# Designing a nanobody against a DUF5615 protein

The target is a bacterial DUF5615 domain-containing protein: MSLRIYLDDCAFSYRLRQLLQAAGHEVQIPGEADPPLTGAADDSHFAYARETAQAILTYNPTDFLHLHKLTPDHPGILAVYQDNDPSRDMTYADIVRAIANLENTITSVVGGFWILNAYQW

The starting nanobody, numbered sequentially like the target, is: QVQLQESGGGLVQAGGSLRLSCTTSGFSSDPIAESWFRQAPGEEREFVGAINWIFDYADYADSVKGRFTISRDNAKNTFYLQMNSLKTEDTAVYYCAARGDDAYDSGRYKEYWGQGTQVTVSS

The predicted pose of the binder on its target:
């Protein structure tokens, strides 16, 4: 299944976008928003993703869990916990696989706060 | 070596409850996420649910949501699956899993699995 995914600033990578697109997802980055959102705060990225009906992919699960609790009506939050340890952090391929595993587990990501680290099987 | 040990499986009547435990050892640091899977005879292993250690936030498969609850006791290196309102279709071997590094073989960051515990729900 394909998703419409907005990458927030901390998750933005041209390589991750390429891998997600190769997996069949539609992907937008902050520089492509109108007006561009590069450097904006997390709540601006979240609001934009809501307005455009995109799931948001973030490396900031703490802030987005807070946003989820304040505003549960959203297209879905795909959170990745990274600990600045390349040997333990999720690779871009791990993120793509975790999204596929999540999609096989649930019928929709809408309204959910999904910690992708739990879907790395 | 990393070890995960399930316990608490057994026979229970439909509508009943059962609590499974998974004790972990051998990780160099606490796993970020801990999960439960199950496999019925002739079926593929399916995801049941997971808890994230850092956020105390649990996700569940649709088939068990509202009936099963995952919790942890970090002091005991143990996480649990509380299964309520059990149905015959919940009959399966239940596996716990956690992702992390082996304390004796650093650089082996991967998913580690328990041996499984049988849960049988009778009508």
């Amino acid at each position: 299944m394909s998703l419409r995914i907005y990458l927030d600033d901390c998750a933005f990578s041209y390589r991750l976008r390429q891998l997600l697109q190769a997996a069949g997802h539609e992907v937008q980055i902050p520089g492509e928003a109108d007006p561009p959102l590069t450097g904006a705060a997390d709540d601006s990225h979240f609001a934009y993703a809501r307005e455009t009906a995109q799931a948001i992919l973030t490396y900031n699960p703490t802030d987005f869990l807070h946003l989820h609790k304040l505003t549960p009506d959203h297209p879905g939050i795909l959170a990745v916990y990274q600990d600045n340890d390349p040997s333990r952090d999720m690779t871009y391929a791990d993120i793509v696989r975790a999204i596929a595993n999540l999609e096989n587990t649930i019928t929709s990501v809408v309204g959910g706060f999904w910690i992708l680290n739990a879907y790395q099987w | 070596q990393v070890q995960l040990q399930e316990s608490g499986g057994g026979l229970v009547q439909a509508g009943g409850s059962l609590r499974l435990s998974c004790t972990t050892s051998g990780f160099s640091s606490d796993p970020i996420a801990e999960s439960w899977f199950r496999q019925a005879p002739g079926e593929e292993r399916e995801f049941v649910g997971a808890i994230n250690w850092i956020f105390d936030y649990a996700d569940y498969a649709d088939s068990v949501k509202g009936r099963f609850t995952i919790s942890r006791d970090n002091a005991k290196n143990t996480f649990y699956l509380q299964m309520n309102s059990l149905k015959t279709e919940d009959t399966a071997v239940y596996y716990c899993a956690a992702r992390g590094d082996d304390a004796y073989d650093s650089g082996r960051y991967k998913e580690y699995w328990g041996q499984g515990t049988q849960v049988t729900v009778s009508s």

All structures and binding changes here are computed predictions, not laboratory measurements.

## The CDR loops and the target surface beneath them

The binder's Arg99, in CDR3, rests against target Gln120 and hydrogen-bonds to its backbone, but also lies near the like-charged target Arg97. What is p.Arg99Gln likely to do to binding?

It is predicted to diminish it greatly, leaving no reliable bound arrangement. Any relief from charge repulsion seems outweighed by losing arginine's long reach to Gln120.

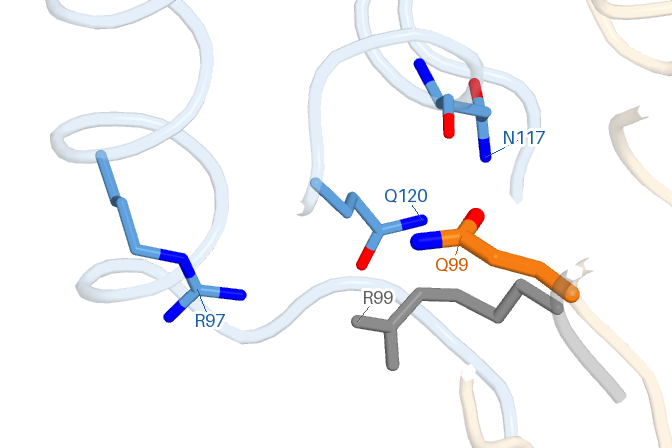
The p.Arg99Gln variant is laid onto the earlier pose, with the old side chain gray, the new one orange, and target Arg97, Asn117 and Gln120 blue. These views use one predicted model apiece and draw its polar contacts as dashes; the discussion ignores those that don't recur across predictions.

In CDR2, the binder's Tyr57 lies against target Leu65, Phe113 and Ile115. How does p.Tyr57Arg stack up against the best design so far, still the starting one?

It falls far behind in predicted binding, and its position on the target is uncertain. A charged group is probably costly to bury among these hydrophobic residues.

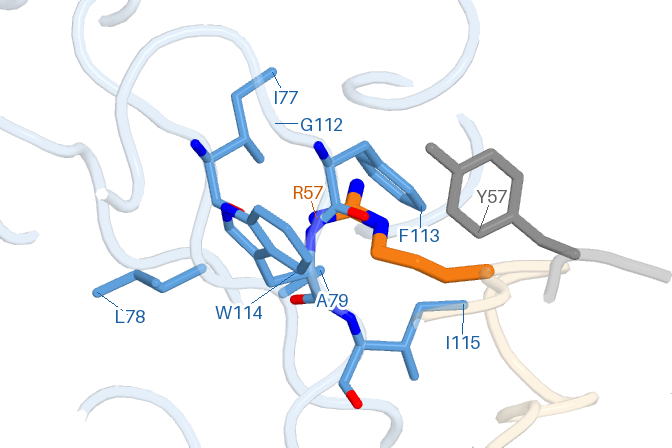
The p.Tyr57Arg variant is overlaid on the earlier pose near target Phe113, Trp114 and Ile115.

Nearby, the binder's Phe55 touches target Pro61, Thr62, Leu65, Tyr81 and Ile115. Does p.Phe55Ile gain or lose affinity?

It loses a great deal of predicted affinity, and no trustworthy complex emerges. Isoleucine is still hydrophobic, so this site may depend on the broad, flat shape of a ring.

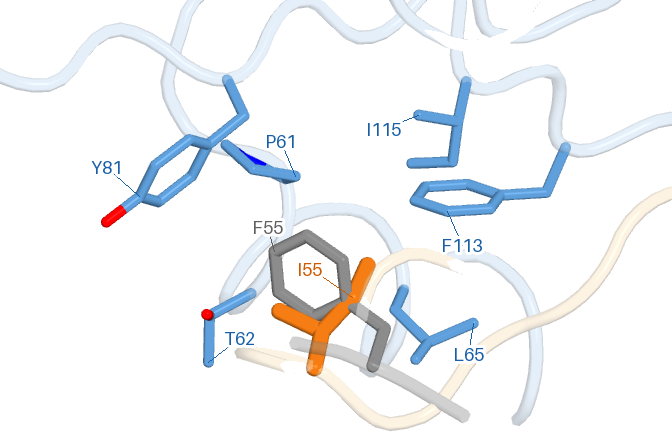
The p.Phe55Ile substitution is shown with target Pro61, Thr62, Leu65, Tyr81, Phe113 and Ile115.

The binder's Asp101, in CDR3, forms a salt bridge with target Arg88. Does p.Asp101Glu improve binding?

No, predicted binding declines, and the new contacts cannot be assigned with confidence. The charge is unchanged, which suggests that side-chain length matters too.

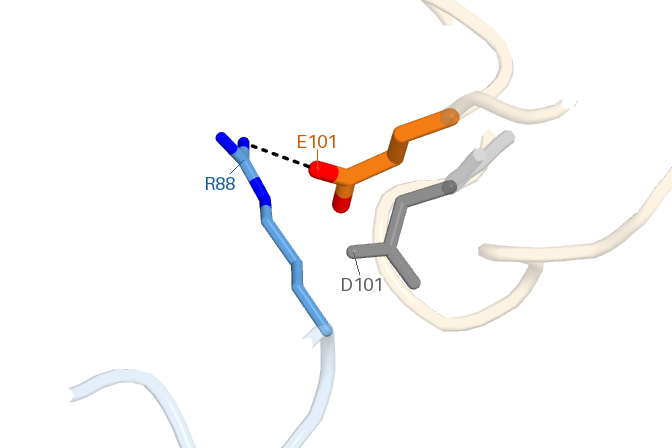
The p.Asp101Glu substitution appears beside target Arg88.

Target Arg88 also meets the binder's Tyr109, another CDR3 residue. Is the binder improved by p.Tyr109Asn?

It appears not: modelled binding worsens sharply, with no dependable placement. An aromatic ring can lie along an arginine, and small, polar asparagine probably offers too little surface to do likewise.

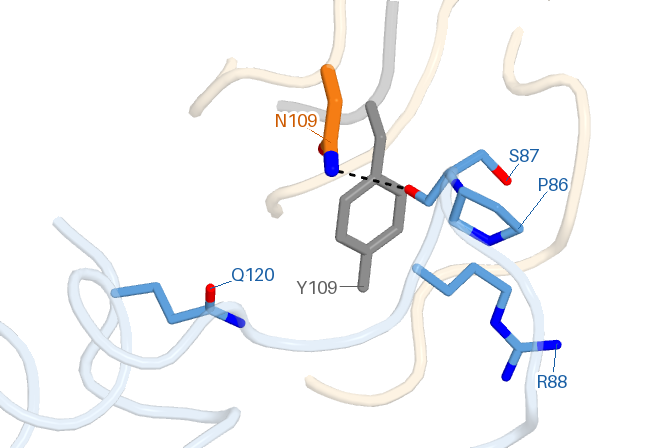
The p.Tyr109Asn substitution is drawn with target Pro86, Ser87, Arg88 and Gln120.

Back in CDR2, the binder's Tyr57 covers target Leu65, Phe113 and Ile115. What is p.Tyr57Asp likely to do to binding?

It is expected to weaken it severely, and the bound geometry is unclear. With both charges faring badly, the likely problem is putting any charge on this nonpolar patch.

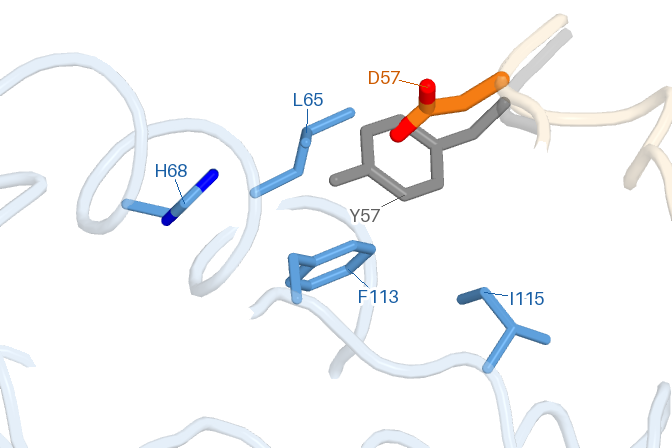
The p.Tyr57Asp substitution is shown with target Leu65, His68, Phe113 and Ile115.

The substitution p.Tyr109Gly removes the binder side chain that leans on target Arg88. How does this design compare with the best so far?

It trails far behind in predicted binding and cannot be placed reliably. Glycine offers no side chain for packing and may also loosen CDR3.

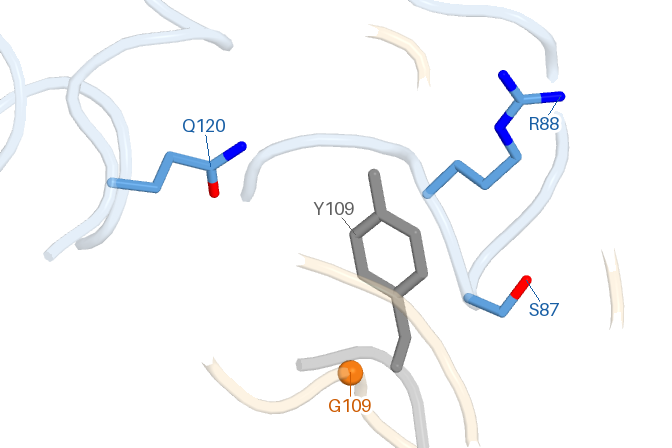
The p.Tyr109Gly substitution appears with target Ser87, Arg88 and Gln120.

With p.Arg99Tyr, a neutral ring replaces the binder arginine that contacts target Gln120. Is affinity gained or lost?

Much of the predicted affinity is lost, and the complex is too uncertain to interpret. Bulk alone apparently cannot replace arginine's flexible chain and hydrogen-bonding tip.

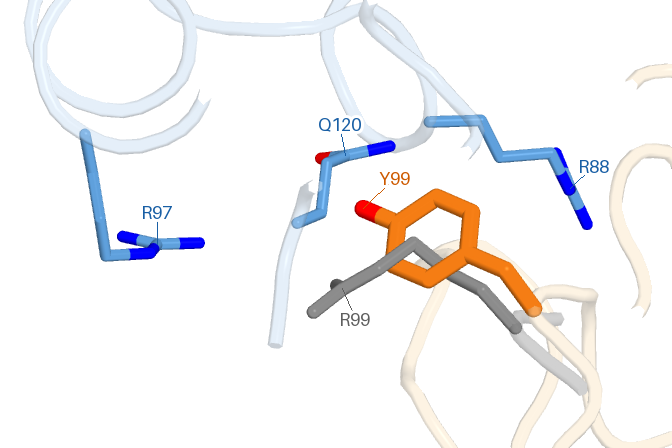
The p.Arg99Tyr variant is laid onto the earlier pose near target Arg88, Arg97 and Gln120.

The substitution p.Phe55Met puts a flexible nonpolar chain where the binder's ring meets target Pro61, Tyr81 and their neighbours. Has binding improved?

No, computed binding drops steeply, without a convincing bound structure. Together with the isoleucine result, this suggests that the site needs aromatic shape as well as hydrophobicity.

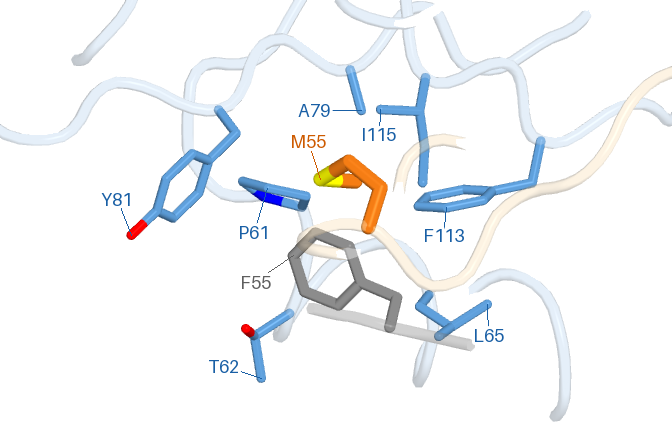
The p.Phe55Met variant is overlaid on the earlier pose near target Pro61, Leu65, Tyr81 and Ile115.

In CDR1, the binder's Ser28 only grazes target Arg88. Does p.Ser28Trp make a better binder?

It appears not, as predicted binding worsens. The new contacts are uncertain and give no explanation, though so large a ring might crowd the loop.

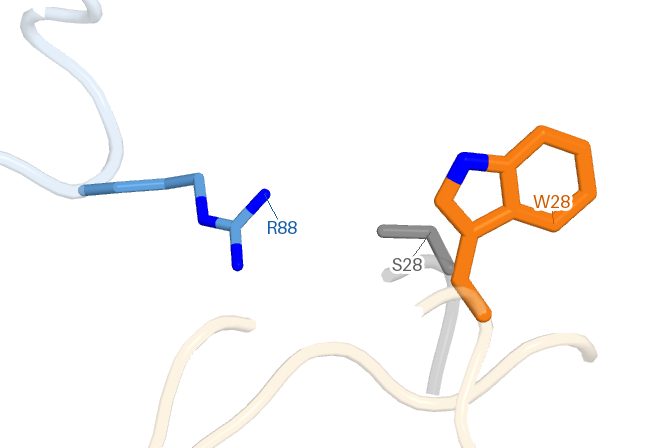
The p.Ser28Trp substitution is drawn beside target Arg88.

The binder's Asn52, in CDR2, sits against target Ile115. What is p.Asn52Phe likely to do to binding?

It is predicted to enhance it greatly, and this becomes the best design so far. Phe52 still meets Ile115, where a nonpolar ring is plausibly a better partner than an amide. Elsewhere, the binder's Tyr57 leaves Ile115 and gains a hydrogen bond to the backbone of target Phe113, while framework Asp62 reaches target Ile106. These shifts may contribute too.

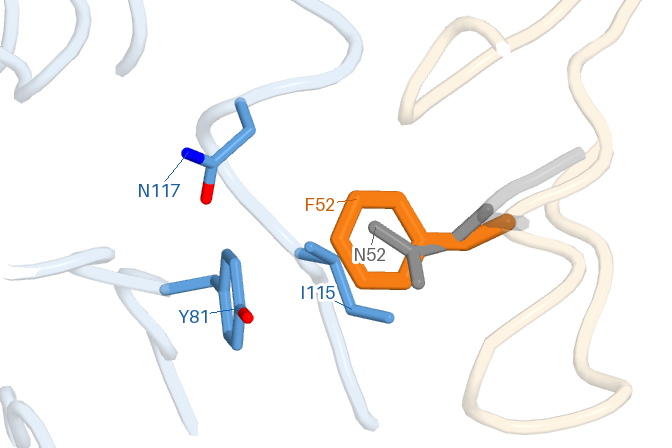
The p.Asn52Phe substitution is shown with target Tyr81, Ile115 and Asn117.

## CDR3 beside target Gln120 and Arg88

With Phe52 carried forward, the binder's Arg99 still rests on target Gln120. How does p.Arg99Gln stack up in this setting?

It lands far behind in predicted binding. Gln99 hydrogen-bonds to target Gln120 and the backbone of target Asn117, but the binder's Asp62 loses contact with target Ile106. The new bonds apparently cannot make up for the packing that arginine supports.

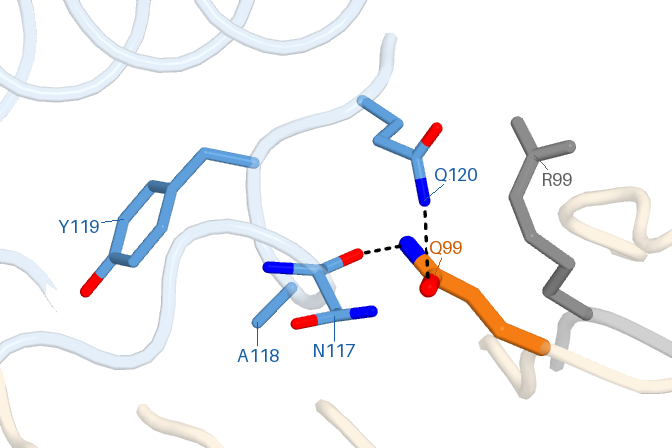
The p.Arg99Gln substitution appears with target Asn117, Ala118, Tyr119 and Gln120.

In the best design so far, the binder's Asp101 only brushes target Arg88. Does p.Asp101Leu gain or lose affinity?

It loses predicted affinity. Yet Leu101 packs against Arg88, the binder's Arg108 forms a salt bridge with target Asp94, and its Tyr109 hydrogen-bonds to target Asp83. These contacts do not explain the loss, although the glutamate result also points to a preference for a short acidic residue.

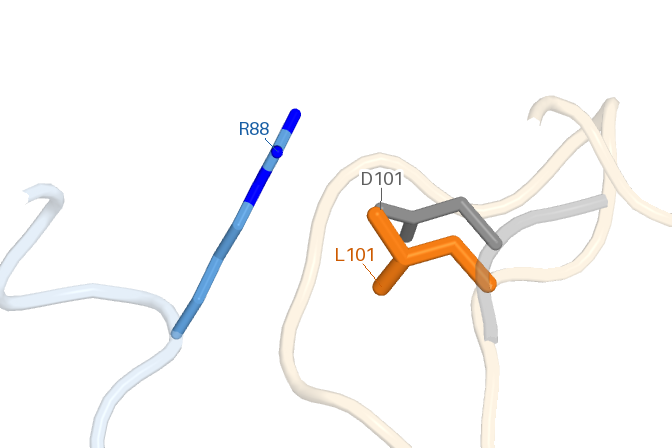
The p.Asp101Leu substitution is shown beside target Arg88.

## CDR1 and CDR2 along target Phe113 to Ala118

The binder's Ala33, in CDR1, touches target Ala118 in the starting design but has no steady contact once Phe52 is present. Is the binder improved by p.Ala33Val?

It appears so: predicted binding strengthens, and Val33 joins Phe52 in the best design so far. Valine nestles against target Asn117 and Ala118, probably filling space that alanine leaves open.

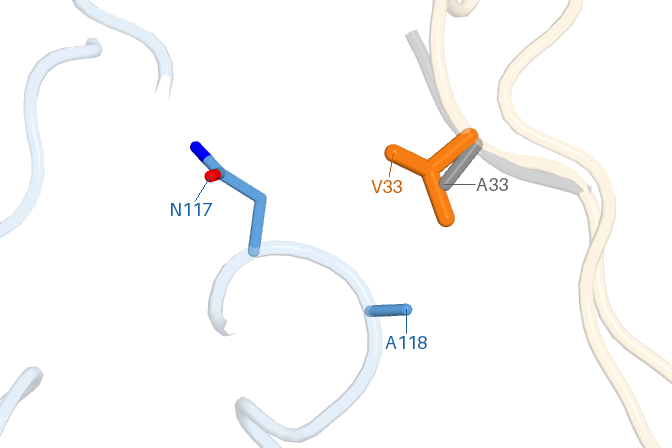
The p.Ala33Val substitution is drawn with target Asn117 and Ala118.

The binder's Tyr57 now touches target Leu65 and Phe113 and hydrogen-bonds to the latter's backbone. What is p.Tyr57Val likely to do to binding?

Likely very little: the prediction is about level, so Tyr57 stays. Val57 lacks the hydrogen bond but contacts target Leu65, Phe113 and Ile115. The binder's Phe55 also regains Leu65, while its Asp62 leaves target Ile106. Set beside the charged substitutions, this suggests that nonpolar packing matters more here than the ring or hydroxyl.

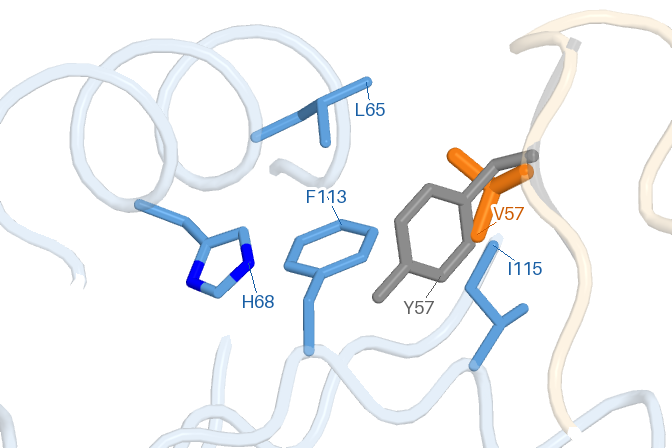
The p.Tyr57Val substitution appears with target Leu65, His68, Phe113 and Ile115.

## CDR3 near target Arg88 and Trp121

The binder's Tyr109 continues to lie against target Arg88. How does p.Tyr109Leu compare with the best design so far?

It falls behind in predicted binding. Leu109 keeps contact with Arg88, but the binder's Ile32 parts from target Tyr81. Leucine probably cannot reproduce the attraction between an aromatic face and arginine's positive charge, which asparagine and glycine also lack.

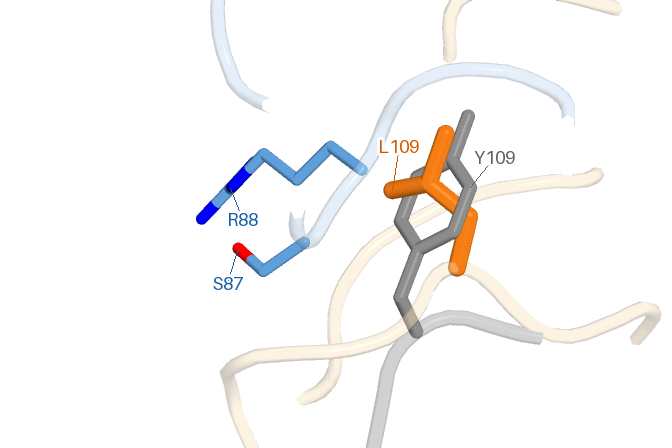
The p.Tyr109Leu substitution is shown with target Ser87 and Arg88.

The binder's Glu111, in CDR3, makes only glancing contact with target Trp121. Does p.Glu111Leu gain or lose affinity?

It gains predicted affinity, and the substitution is kept. Leu111 only skims target Gln120 and Trp121, while the binder's Phe52 adds contact with target Asn117. Such light contacts do not fully explain the gain, but removing a charge beside tryptophan may help.

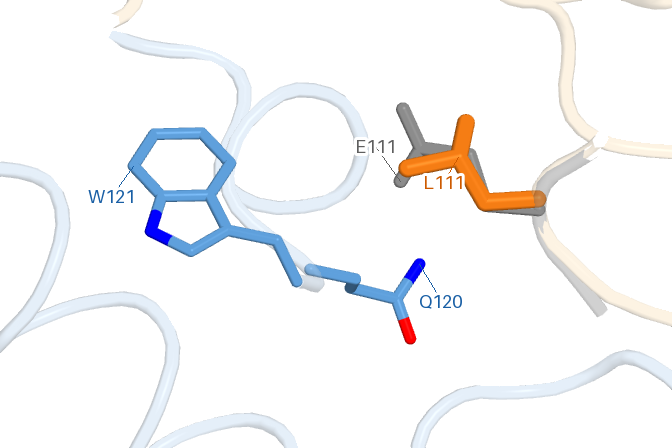
The p.Glu111Leu substitution is drawn with target Gln120 and Trp121.

## The whole interface

The best design overall is p.Ala33Val + p.Asn52Phe + p.Glu111Leu. It is predicted to bind far better than the starting nanobody, with a confidently modelled interface.

Its sequence is: QVQLQESGGGLVQAGGSLRLSCTTSGFSSDPIVESWFRQAPGEEREFVGAIFWIFDYADYADSVKGRFTISRDNAKNTFYLQMNSLKTEDTAVYYCAARGDDAYDSGRYKLYWGQGTQVTVSS

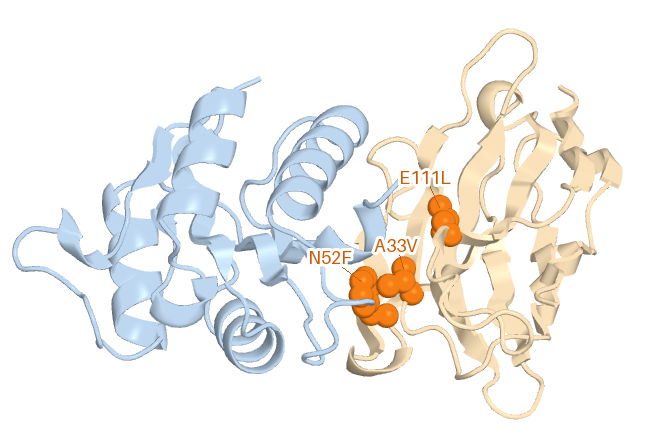
The final complex shows the target in pale blue and the binder in pale orange, with the side chains that differ from the start as orange spheres.

The predictions favor a hydrophobic CDR2 over target Leu65, Tyr81, Phe113 and Ile115. That means phenylalanine at binder positions 52 and 55, and an uncharged packing residue, tyrosine or valine, at 57. They also favor valine at 33 against target Asn117 and Ala118, and leucine over glutamate at 111.

CDR3 needs specific chemistry: Arg99 to reach target Gln120, and short, acidic Asp101 with aromatic Tyr109 to engage target Arg88. In the final model, framework Phe37 and Phe47 also meet target Trp121, and the binder's Asp59 and Asp62 hydrogen-bond to target Tyr119 and Thr107 respectively, though no substitution tests these positions.

The predictions disfavor charge at binder position 57, a bulky tryptophan at 28, loss of the rings at 55 and 109, and the replacements tried for Arg99 and Asp101, even those that add contacts.